The target is the flagellar biosynthesis protein FlgN from Alteromonadaceae.

Target sequence: MNQANELLDQQAEQLTSLGDLLQAELDAYKQRNTDKILDTAEAKQALLIKIQALDQSIAQLENLDELKQSESFQASVDAINHQLKEIKVQSAINERVIRTSLNNVTRLKQSILSLKNADSMTYDKQGQAKTQTLGKGIKA

Starting binder sequence: NKLKRIIKLAYSFFLLLAKYLKDDEEIKKLKAEAEAVAEEAEDDDDDDDDDEMEKVIIILLLSQKALIRYLEKRENEKYFINQ

Predicted structure:
Amino acid sequence: MNQANELLDQQAEQLTSLGDLLQAELDAYKQRNTDKILDTAEAKQALLIKIQALDQSIAQLENLDELKQSESFQASVDAINHQLKEIKVQSAINERVIRTSLNNVTRLKQSILSLKNADSMTYDKQGQAKTQTLGKGIKA
Amino acid sequence: NKLKRIIKLAYSFFLLLAKYLKDDEEIKKLKAEAEAVAEEAEDDDDDDDDDEMEKVIIILLLSQKALIRYLEKRENEKYFINQ
Repeated sequence: MNQANELLDQQAEQLTSLGDLLQAELDAYKQRNTDKILDTAEAKQALLIKIQALDQSIAQLENLDELKQSESFQASVDAINHQLKEIKVQSAINERVIRTSLNNVTRLKQSILSLKNADSMTYDKQGQAKTQTLGKGIKA
Repeated sequence: NKLKRIIKLAYSFFLLLAKYLKDDEEIKKLKAEAEAVAEEAEDDDDDDDDDEMEKVIIILLLSQKALIRYLEKRENEKYFINQ
């Protein structure tokens, strides 16, 4: 029971940190701060490893079948499952925001590329801009 | 630098995804995605900041896949016995 309570408390702490991290991830993404985004991704990777390790430790508890019958164990598991549901909701929000922006970046890149092709004959960086599109006009 | 961080994260999240999955075909797909992200990061040709941000977005989406697969695995098994 003492070890079980400790592992469940540690898991609840990690899940609280993950929830806070998901909010920090969204905030860093909205700021377009790539260093902060990478900081949150690195922290998320470490948390997922720890969370999985705690799940395995809880699953390997010597008297797990007896613990599952206790009301305190059931209450702790219910609280953890509630935290996981909240994390799933926040994860879906973050993914939706992030995927929408990826599509916008892709469209913006195509628009810039179209403008660059129209201007490519007037300027180059060094080395030559290719004399572009001359080969494209061969097929009638 | 950021290129090294991006490459490390791509492989780290690939390893997490492989851990949550036992399907060889899905593992192959995820490995190819992680290698594509790492290859893009290694090709960093400094054209503009949009390329860096796009790579970082791909890392975030990989991290999201890893989290969702963990959550799905846990929902399909009895609590406290997921492996």

Every structure and every effect on binding described here is computed rather than measured.

## Variant 1: positions 56 and 75

If the binder takes on serine in place of Val56 and aspartate in place of Glu75, its predicted engagement with the target is preserved. Valine packs against the target's Thr34, Ile37 and Leu38, whereas the smaller serine reaches only Ile37 in a shifted pose. Aspartate keeps the salt bridge to target Lys88. The starting design remains the running best.

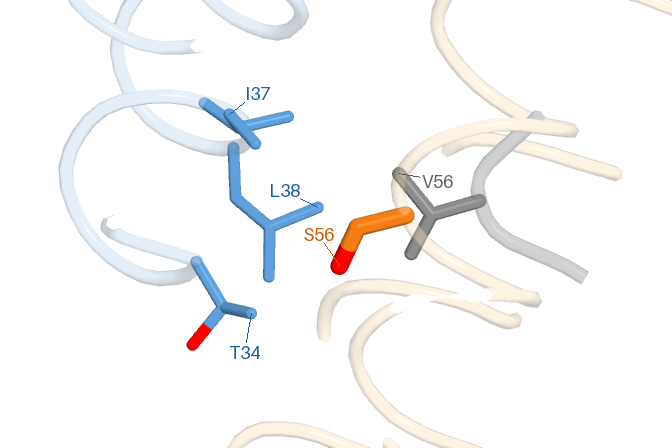
Serine in place of Val56 beside Thr34, Ile37 and Leu38, with the old side chain gray, the new one orange and target residues blue. Here and below, any dashes link polar atoms that lie close in one sampled model; the text follows the consensus of the predictions, so the two can differ.

## Variant 2: positions 2 and 71

Arginine in place of Lys2 and valine in place of Leu71 produce predicted binding equivalent to that of the running best. Arginine loses a hydrogen bond to target Thr34 but, being positive too, retains the salt bridge to Asp35. Valine still packs against the target's Leu84 and Lys88. Neither mutation is kept.

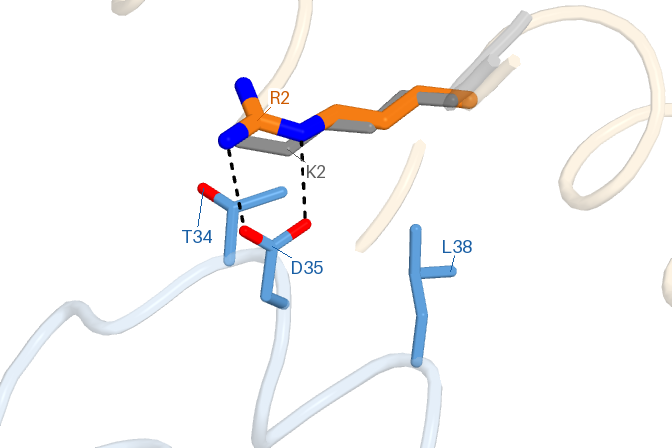
Arginine in place of Lys2, with target Thr34, Asp35 and Leu38.

## Variant 3: positions 2 and 47

If histidine in place of Lys2 and glutamate in place of Asp47 are tested, the variant should come out level with the running best. Histidine hydrogen-bonds to target Asp35 where lysine forms a salt bridge, suggesting that a full charge is dispensable here. Loop position 47 makes no lasting contact with either side chain. Both mutations are set aside.

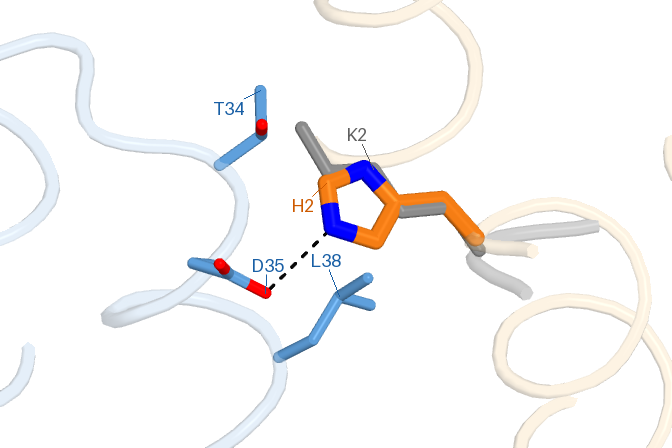
Histidine in place of Lys2, with target Thr34, Asp35 and Leu38.

## Variant 4: positions 68 and 80

For valine in place of Ile68 and glutamine in place of Phe80, the computed verdict is inconsequential. Position 68 only grazes target Ser91 in either form. Glutamine gives up the ring's packing against target Val77, while the binder's Tyr79 gains contact with target Ile58, perhaps compensating. The running best stands.

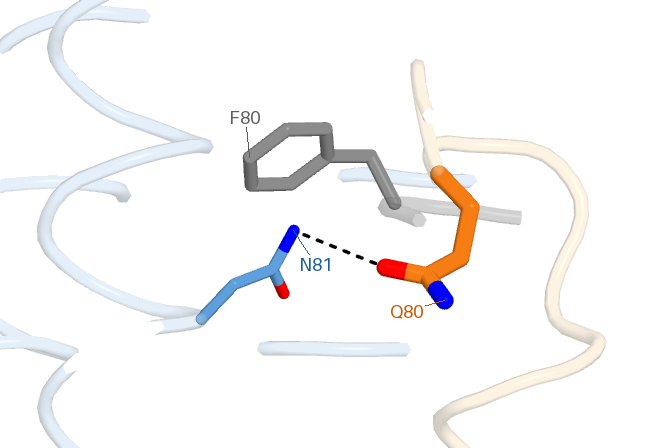
Glutamine in place of Phe80 near target Asn81, with the old binder laid onto the new pose.

## Variant 5: positions 51, 61, 65 and 67

With threonine in place of Asp51, glutamate in place of Leu61, histidine in place of Lys65 and tyrosine in place of Leu67, the binder's predicted hold is far weaker. The variant cannot be placed reliably on the target and is discarded. Originally, Asp51 pairs with target Lys109, Leu61 packs against Ile98, and Leu67 against Leu22 and Ile87. A charge or a bulky ring may suit these hydrophobic sites poorly, but no mutation is isolated.

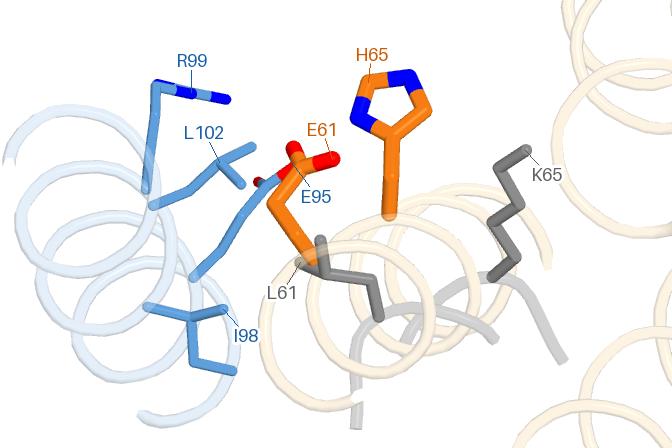
Glutamate in place of Leu61 and histidine in place of Lys65, with target Glu95, Ile98, Arg99 and Leu102.

## Variant 6: positions 51 and 61

If the binder takes on glutamate in place of Asp51 and phenylalanine in place of Leu61, its engagement will likely be preserved. The salt bridge to target Lys109 disappears, and position 61 moves from target Ile98 to Arg99 and Leu102. That bridge appears expendable, and a larger hydrophobic side chain seems acceptable at 61. Neither mutation is retained.

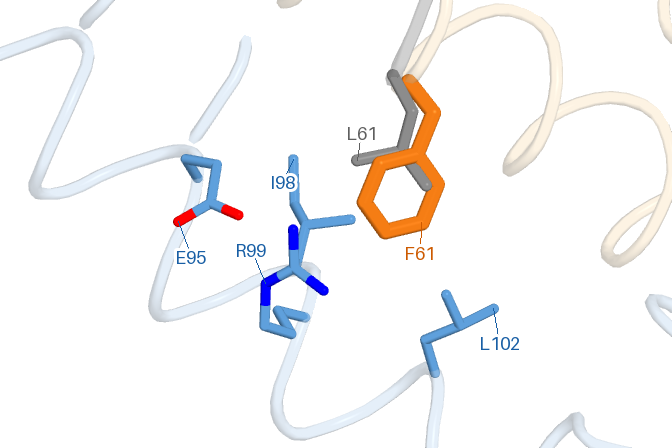
Phenylalanine in place of Leu61, with target Glu95, Ile98, Arg99 and Leu102.

## Variant 7: positions 66, 70, 79 and 82

Tryptophan in place of Ala66, asparagine in place of Tyr70, glutamine in place of Tyr79 and histidine in place of Asn82 produce much looser predicted binding. Tryptophan packs against the target's Gln45, Leu48 and Ile49, while the binder's first helix loses contact with Gln45, Leu48 and Gln52, as though displaced. Asparagine forfeits tyrosine's packing on target Ile51 and hydrogen bond to Asp55, and positions 79 and 82 lose their faint contacts. The blame cannot be apportioned, and all four are dropped.

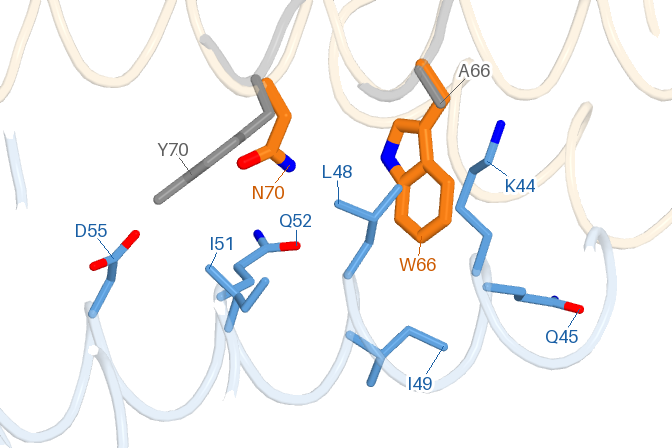
Asparagine in place of Tyr70 and tryptophan in place of Ala66, with target Gln45, Leu48, Ile49, Ile51, Gln52 and Asp55.

## Variant 8: positions 2, 5, 20 and 60

Arginine in place of Lys2, lysine in place of Arg5, alanine in place of Tyr20 and serine in place of Leu60 should come out level with the running best. The basic residues still pair with the target's acidic Asp35, Asp39 and Glu42, while alanine no longer reaches Gln52. Serine exchanges packing on target Glu25, Ile37 and Ile98 for hydrogen bonds to Glu25 and Tyr29, so this site seems to accept polar chemistry too. Nothing is carried forward.

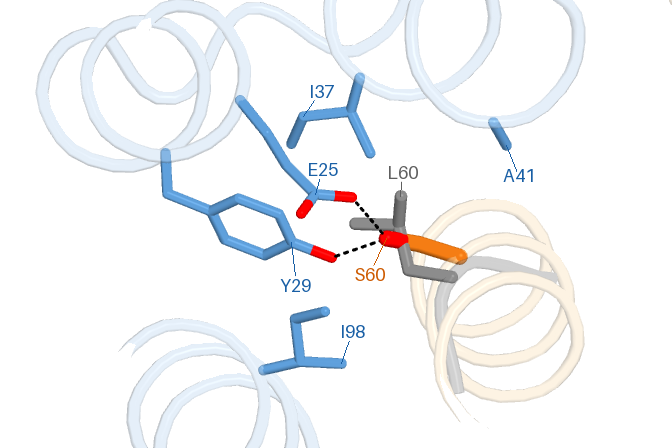
Serine in place of Leu60, with target Glu25, Tyr29, Ile37 and Ile98.

## Variant 9: positions 19, 60, 61 and 80

For asparagine in place of Lys19, phenylalanine in place of both Leu60 and Leu61, and methionine in place of Phe80, the predicted effect is inconsequential. Asparagine hydrogen-bonds to target Gln52, the rings extend their packing to target Tyr29, Asn94 and Leu102, and methionine adds target Ile80 and Asn81. The pose shifts and binder Leu71 leaves target Leu84. Broader contact brings no evident gain, and the running best stays.

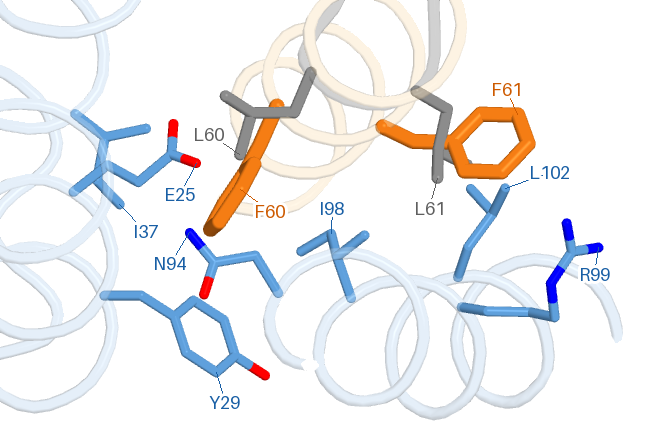
Phenylalanine in place of Leu60 and Leu61, with target Glu25, Tyr29, Ile37, Asn94, Ile98 and Leu102.

## Variant 10: positions 13 and 66

With methionine in place of Phe13 and serine in place of Ala66, the binder's modelled hold is weaker. Methionine keeps contact with target Gln45 but loses Ala41, and serine brushes Gln45 where alanine brushes Leu48. The pose shifts, perhaps because the fit along this target helix is disturbed, though either mutation could be responsible. Both are rejected.

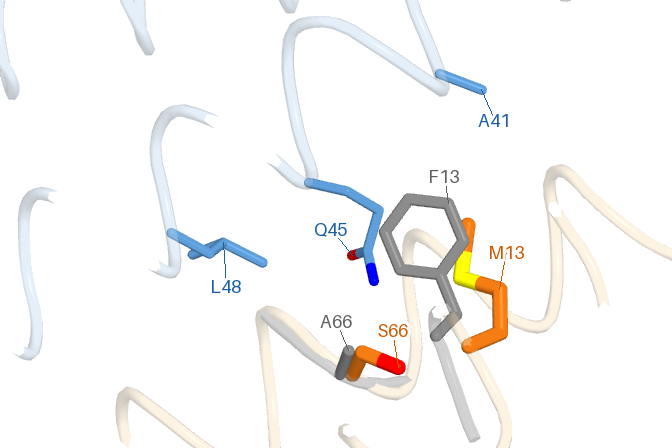
Methionine in place of Phe13 and serine in place of Ala66, with target Ala41, Gln45 and Leu48.

## Variant 11: positions 61 and 80

If the binder takes on methionine in place of Leu61 and isoleucine in place of Phe80, its predicted engagement is preserved. Methionine packs against target Leu102 instead of Ile98, one hydrophobic partner for another. Isoleucine only skims target Val77 and Lys68, while binder Tyr79 gains hydrogen bonds to target Gln11 and Asp55. The starting design is still the running best.

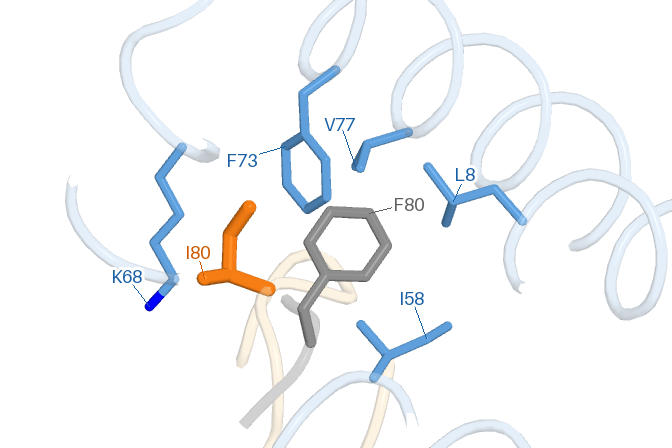
Isoleucine in place of Phe80, with target Lys68, Phe73 and Val77.

## Variant 12: positions 16 and 53

Isoleucine in place of Leu16 and glutamate in place of Met53 produce tighter predicted binding than the running best. Position 16 moves from the target's Gln45 and Leu48 to the wholly hydrophobic pair Leu48 and Ile49. Glutamate abandons methionine's packing on target Tyr29, Arg32 and Ile37, and only grazes Val105. In the shifted pose, binder Phe13 reaches target Leu48 and binder Glu54 reaches Val105. This repositioning may explain the gain, which belongs to the pair. The variant becomes the running best.

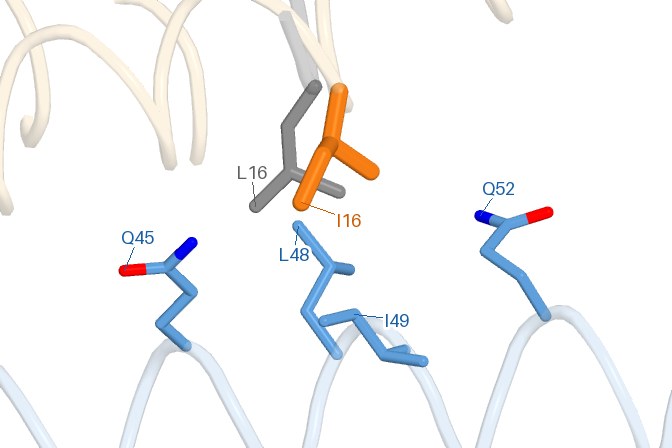
Isoleucine in place of Leu16, with target Gln45, Leu48, Ile49 and Gln52.

## Variant 13: positions 5 and 13

If tyrosine in place of Arg5 and glutamine in place of Phe13 are tested, they should come out level with the running best. Tyrosine still packs against target Leu38 and replaces the salt bridge to Glu42 with a hydrogen bond. Glutamine loses target Leu48 but hydrogen-bonds to the backbone of Ala41, so an aromatic ring appears optional at 13. Neither is adopted.

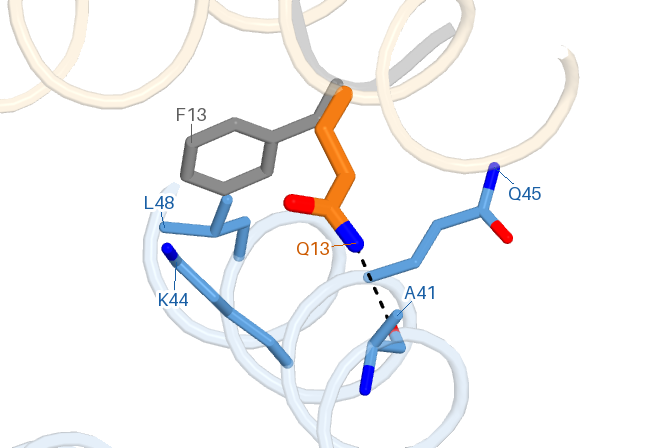
Glutamine in place of Phe13, with target Ala41, Lys44, Gln45 and Leu48.

## Variant 14: positions 79 and 82

For glutamine in place of Tyr79 and valine in place of Asn82, the computed verdict is strongly detrimental. In the running best, Tyr79 hydrogen-bonds to the target's Gln11 and Asp55 and packs against Ile80, whereas glutamine merely brushes Asn81. Position 82 loses only a faint contact with target Lys68. The tyrosine is the likelier loss, although it is never mutated alone. The variant is discarded.

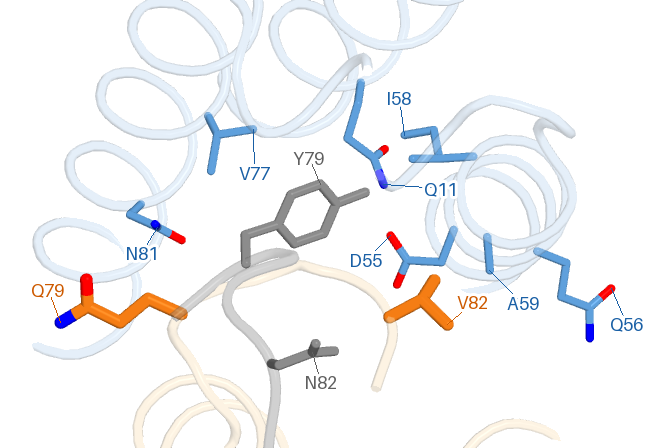
Glutamine in place of Tyr79 and valine in place of Asn82, with target Gln11, Asp55, Val77 and Asn81.

## Variant 15: positions 3 and 71

With phenylalanine in place of Leu3 and valine in place of Leu71, the binder's predicted hold is weaker. Position 3 loses a slight contact with target Thr34, valine trades target Ile87 for Leu84 while keeping Lys88, and binder Ile16 leaves target Ile49. Since the same valine is tolerated in variant 2, the cause may be the phenylalanine or the changed background; the contacts do not settle it. Neither mutation is kept.

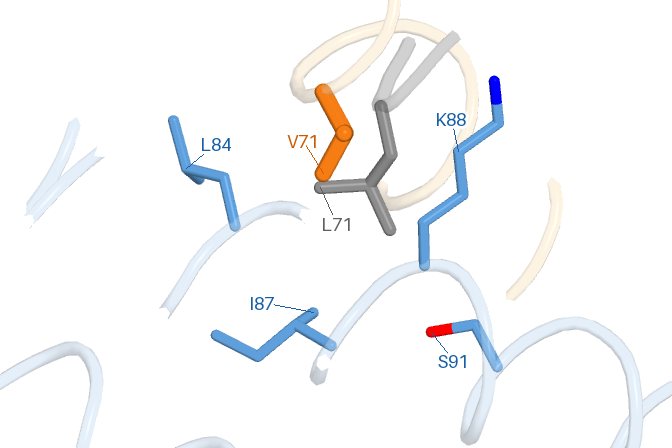
Valine in place of Leu71, with target Leu84, Ile87 and Lys88.

## Variant 16: positions 9 and 81

If the binder takes on alanine in place of Leu9 and phenylalanine in place of Ile81, its engagement will likely be enhanced. Alanine keeps target Ala41, loses Glu42 and gains a backbone hydrogen bond to Gln45, perhaps because a small side chain lets the helices approach. Phenylalanine packs against target Val77, where isoleucine has no lasting contact. Either could contribute, and both enter the running best.

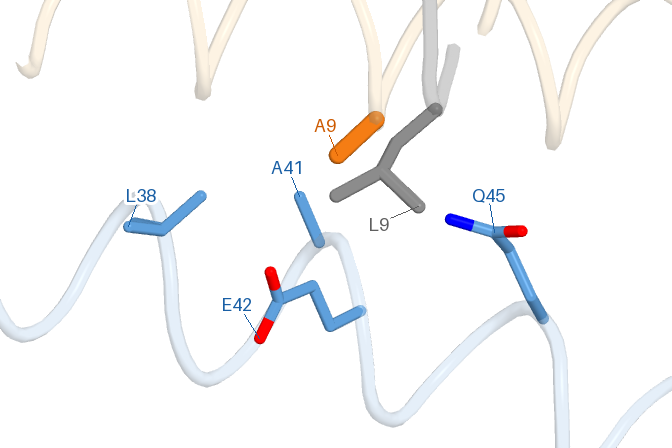
Alanine in place of Leu9, with target Leu38, Ala41, Glu42 and Gln45.

## Variant 17: positions 20, 58, 74 and 78

Glutamate in place of Tyr20, lysine in place of Ile58, leucine in place of Arg74 and arginine in place of Lys78 produce tighter predicted binding. Glutamate gives up target Leu48 but hydrogen-bonds to Gln52, and lysine maintains the packing on target Leu102. Leucine surrenders the salt bridge to target Asp55 and packs against Asp55 and Leu84. Arg78 takes over that bridge, hydrogen-bonds to target Gln11 and packs against Ile80, where lysine makes no steady contact. This division of labour plausibly outweighs binder Glu77 moving near the like-charged Asp55. All four are carried forward.

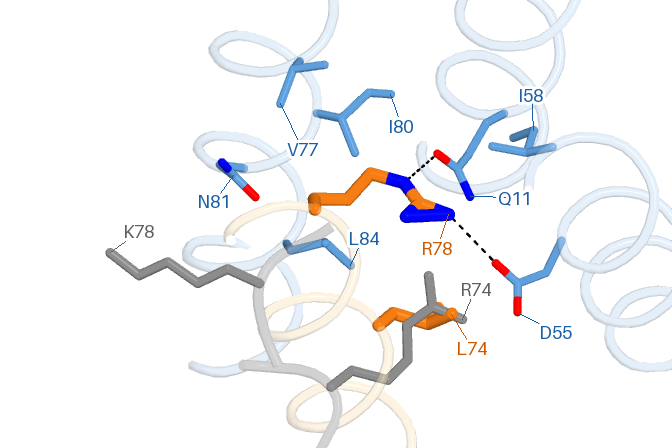
Leucine in place of Arg74 and arginine in place of Lys78, with target Gln11, Asp55, Ile80 and Leu84.

## What the target asks of a binder

The best design overall combines variants 12, 16 and 17. It has a confidently modelled interface and is predicted to bind far better than the start.

Final binder sequence: NKLKRIIKAAYSFFLILAKELKDDEEIKKLKAEAEAVAEEAEDDDDDDDDDEEEKVIKILLLSQKALIRYLEKLENERYFFNQ

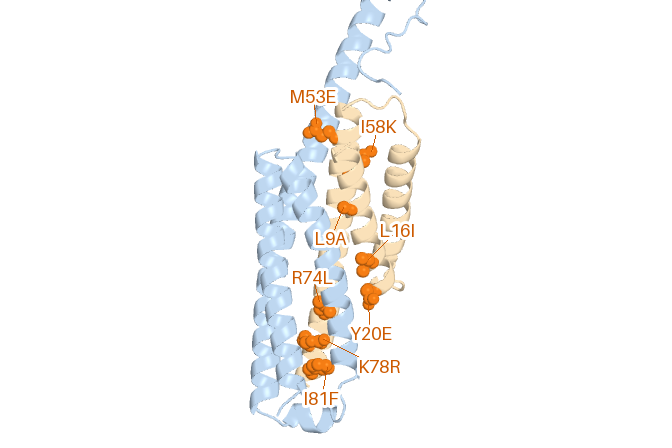
The final complex, with the target pale blue, the binder pale orange and side chains that differ from the start as orange spheres.

Although mutations are only tested in groups, the predictions favor a consistent arrangement. On the binder's first helix, they favor basic or hydrogen-bonding residues at 2 and 5 facing target Asp35 and Glu42, a small residue at 9 against Ala41, and isoleucine at 16 against Leu48 and Ile49.

On the third helix, hydrophobic side chains at 61, 67, 71 and 74 cover the target's Ile98, Leu22, Ile87 and Leu84, and binder Phe81 lies against target Ile58, Leu64, Phe73 and Val77. Binder Gln64 hydrogen-bonds to target Ser91, and glutamates at 53, 54 and 75 pair with Arg32, Lys109 and Lys88. The target's Gln11 and Asp55 appear to want a long hydrogen-bond donor, supplied earlier by Tyr79 and finally by Arg78.

Binder positions 60 and 80 tolerate varied chemistry. The predictions argue against the combinations that replace Tyr79 with glutamine, enlarge Ala66, put a charge at 61 alongside tyrosine at 67, or pair phenylalanine at 3 with valine at 71.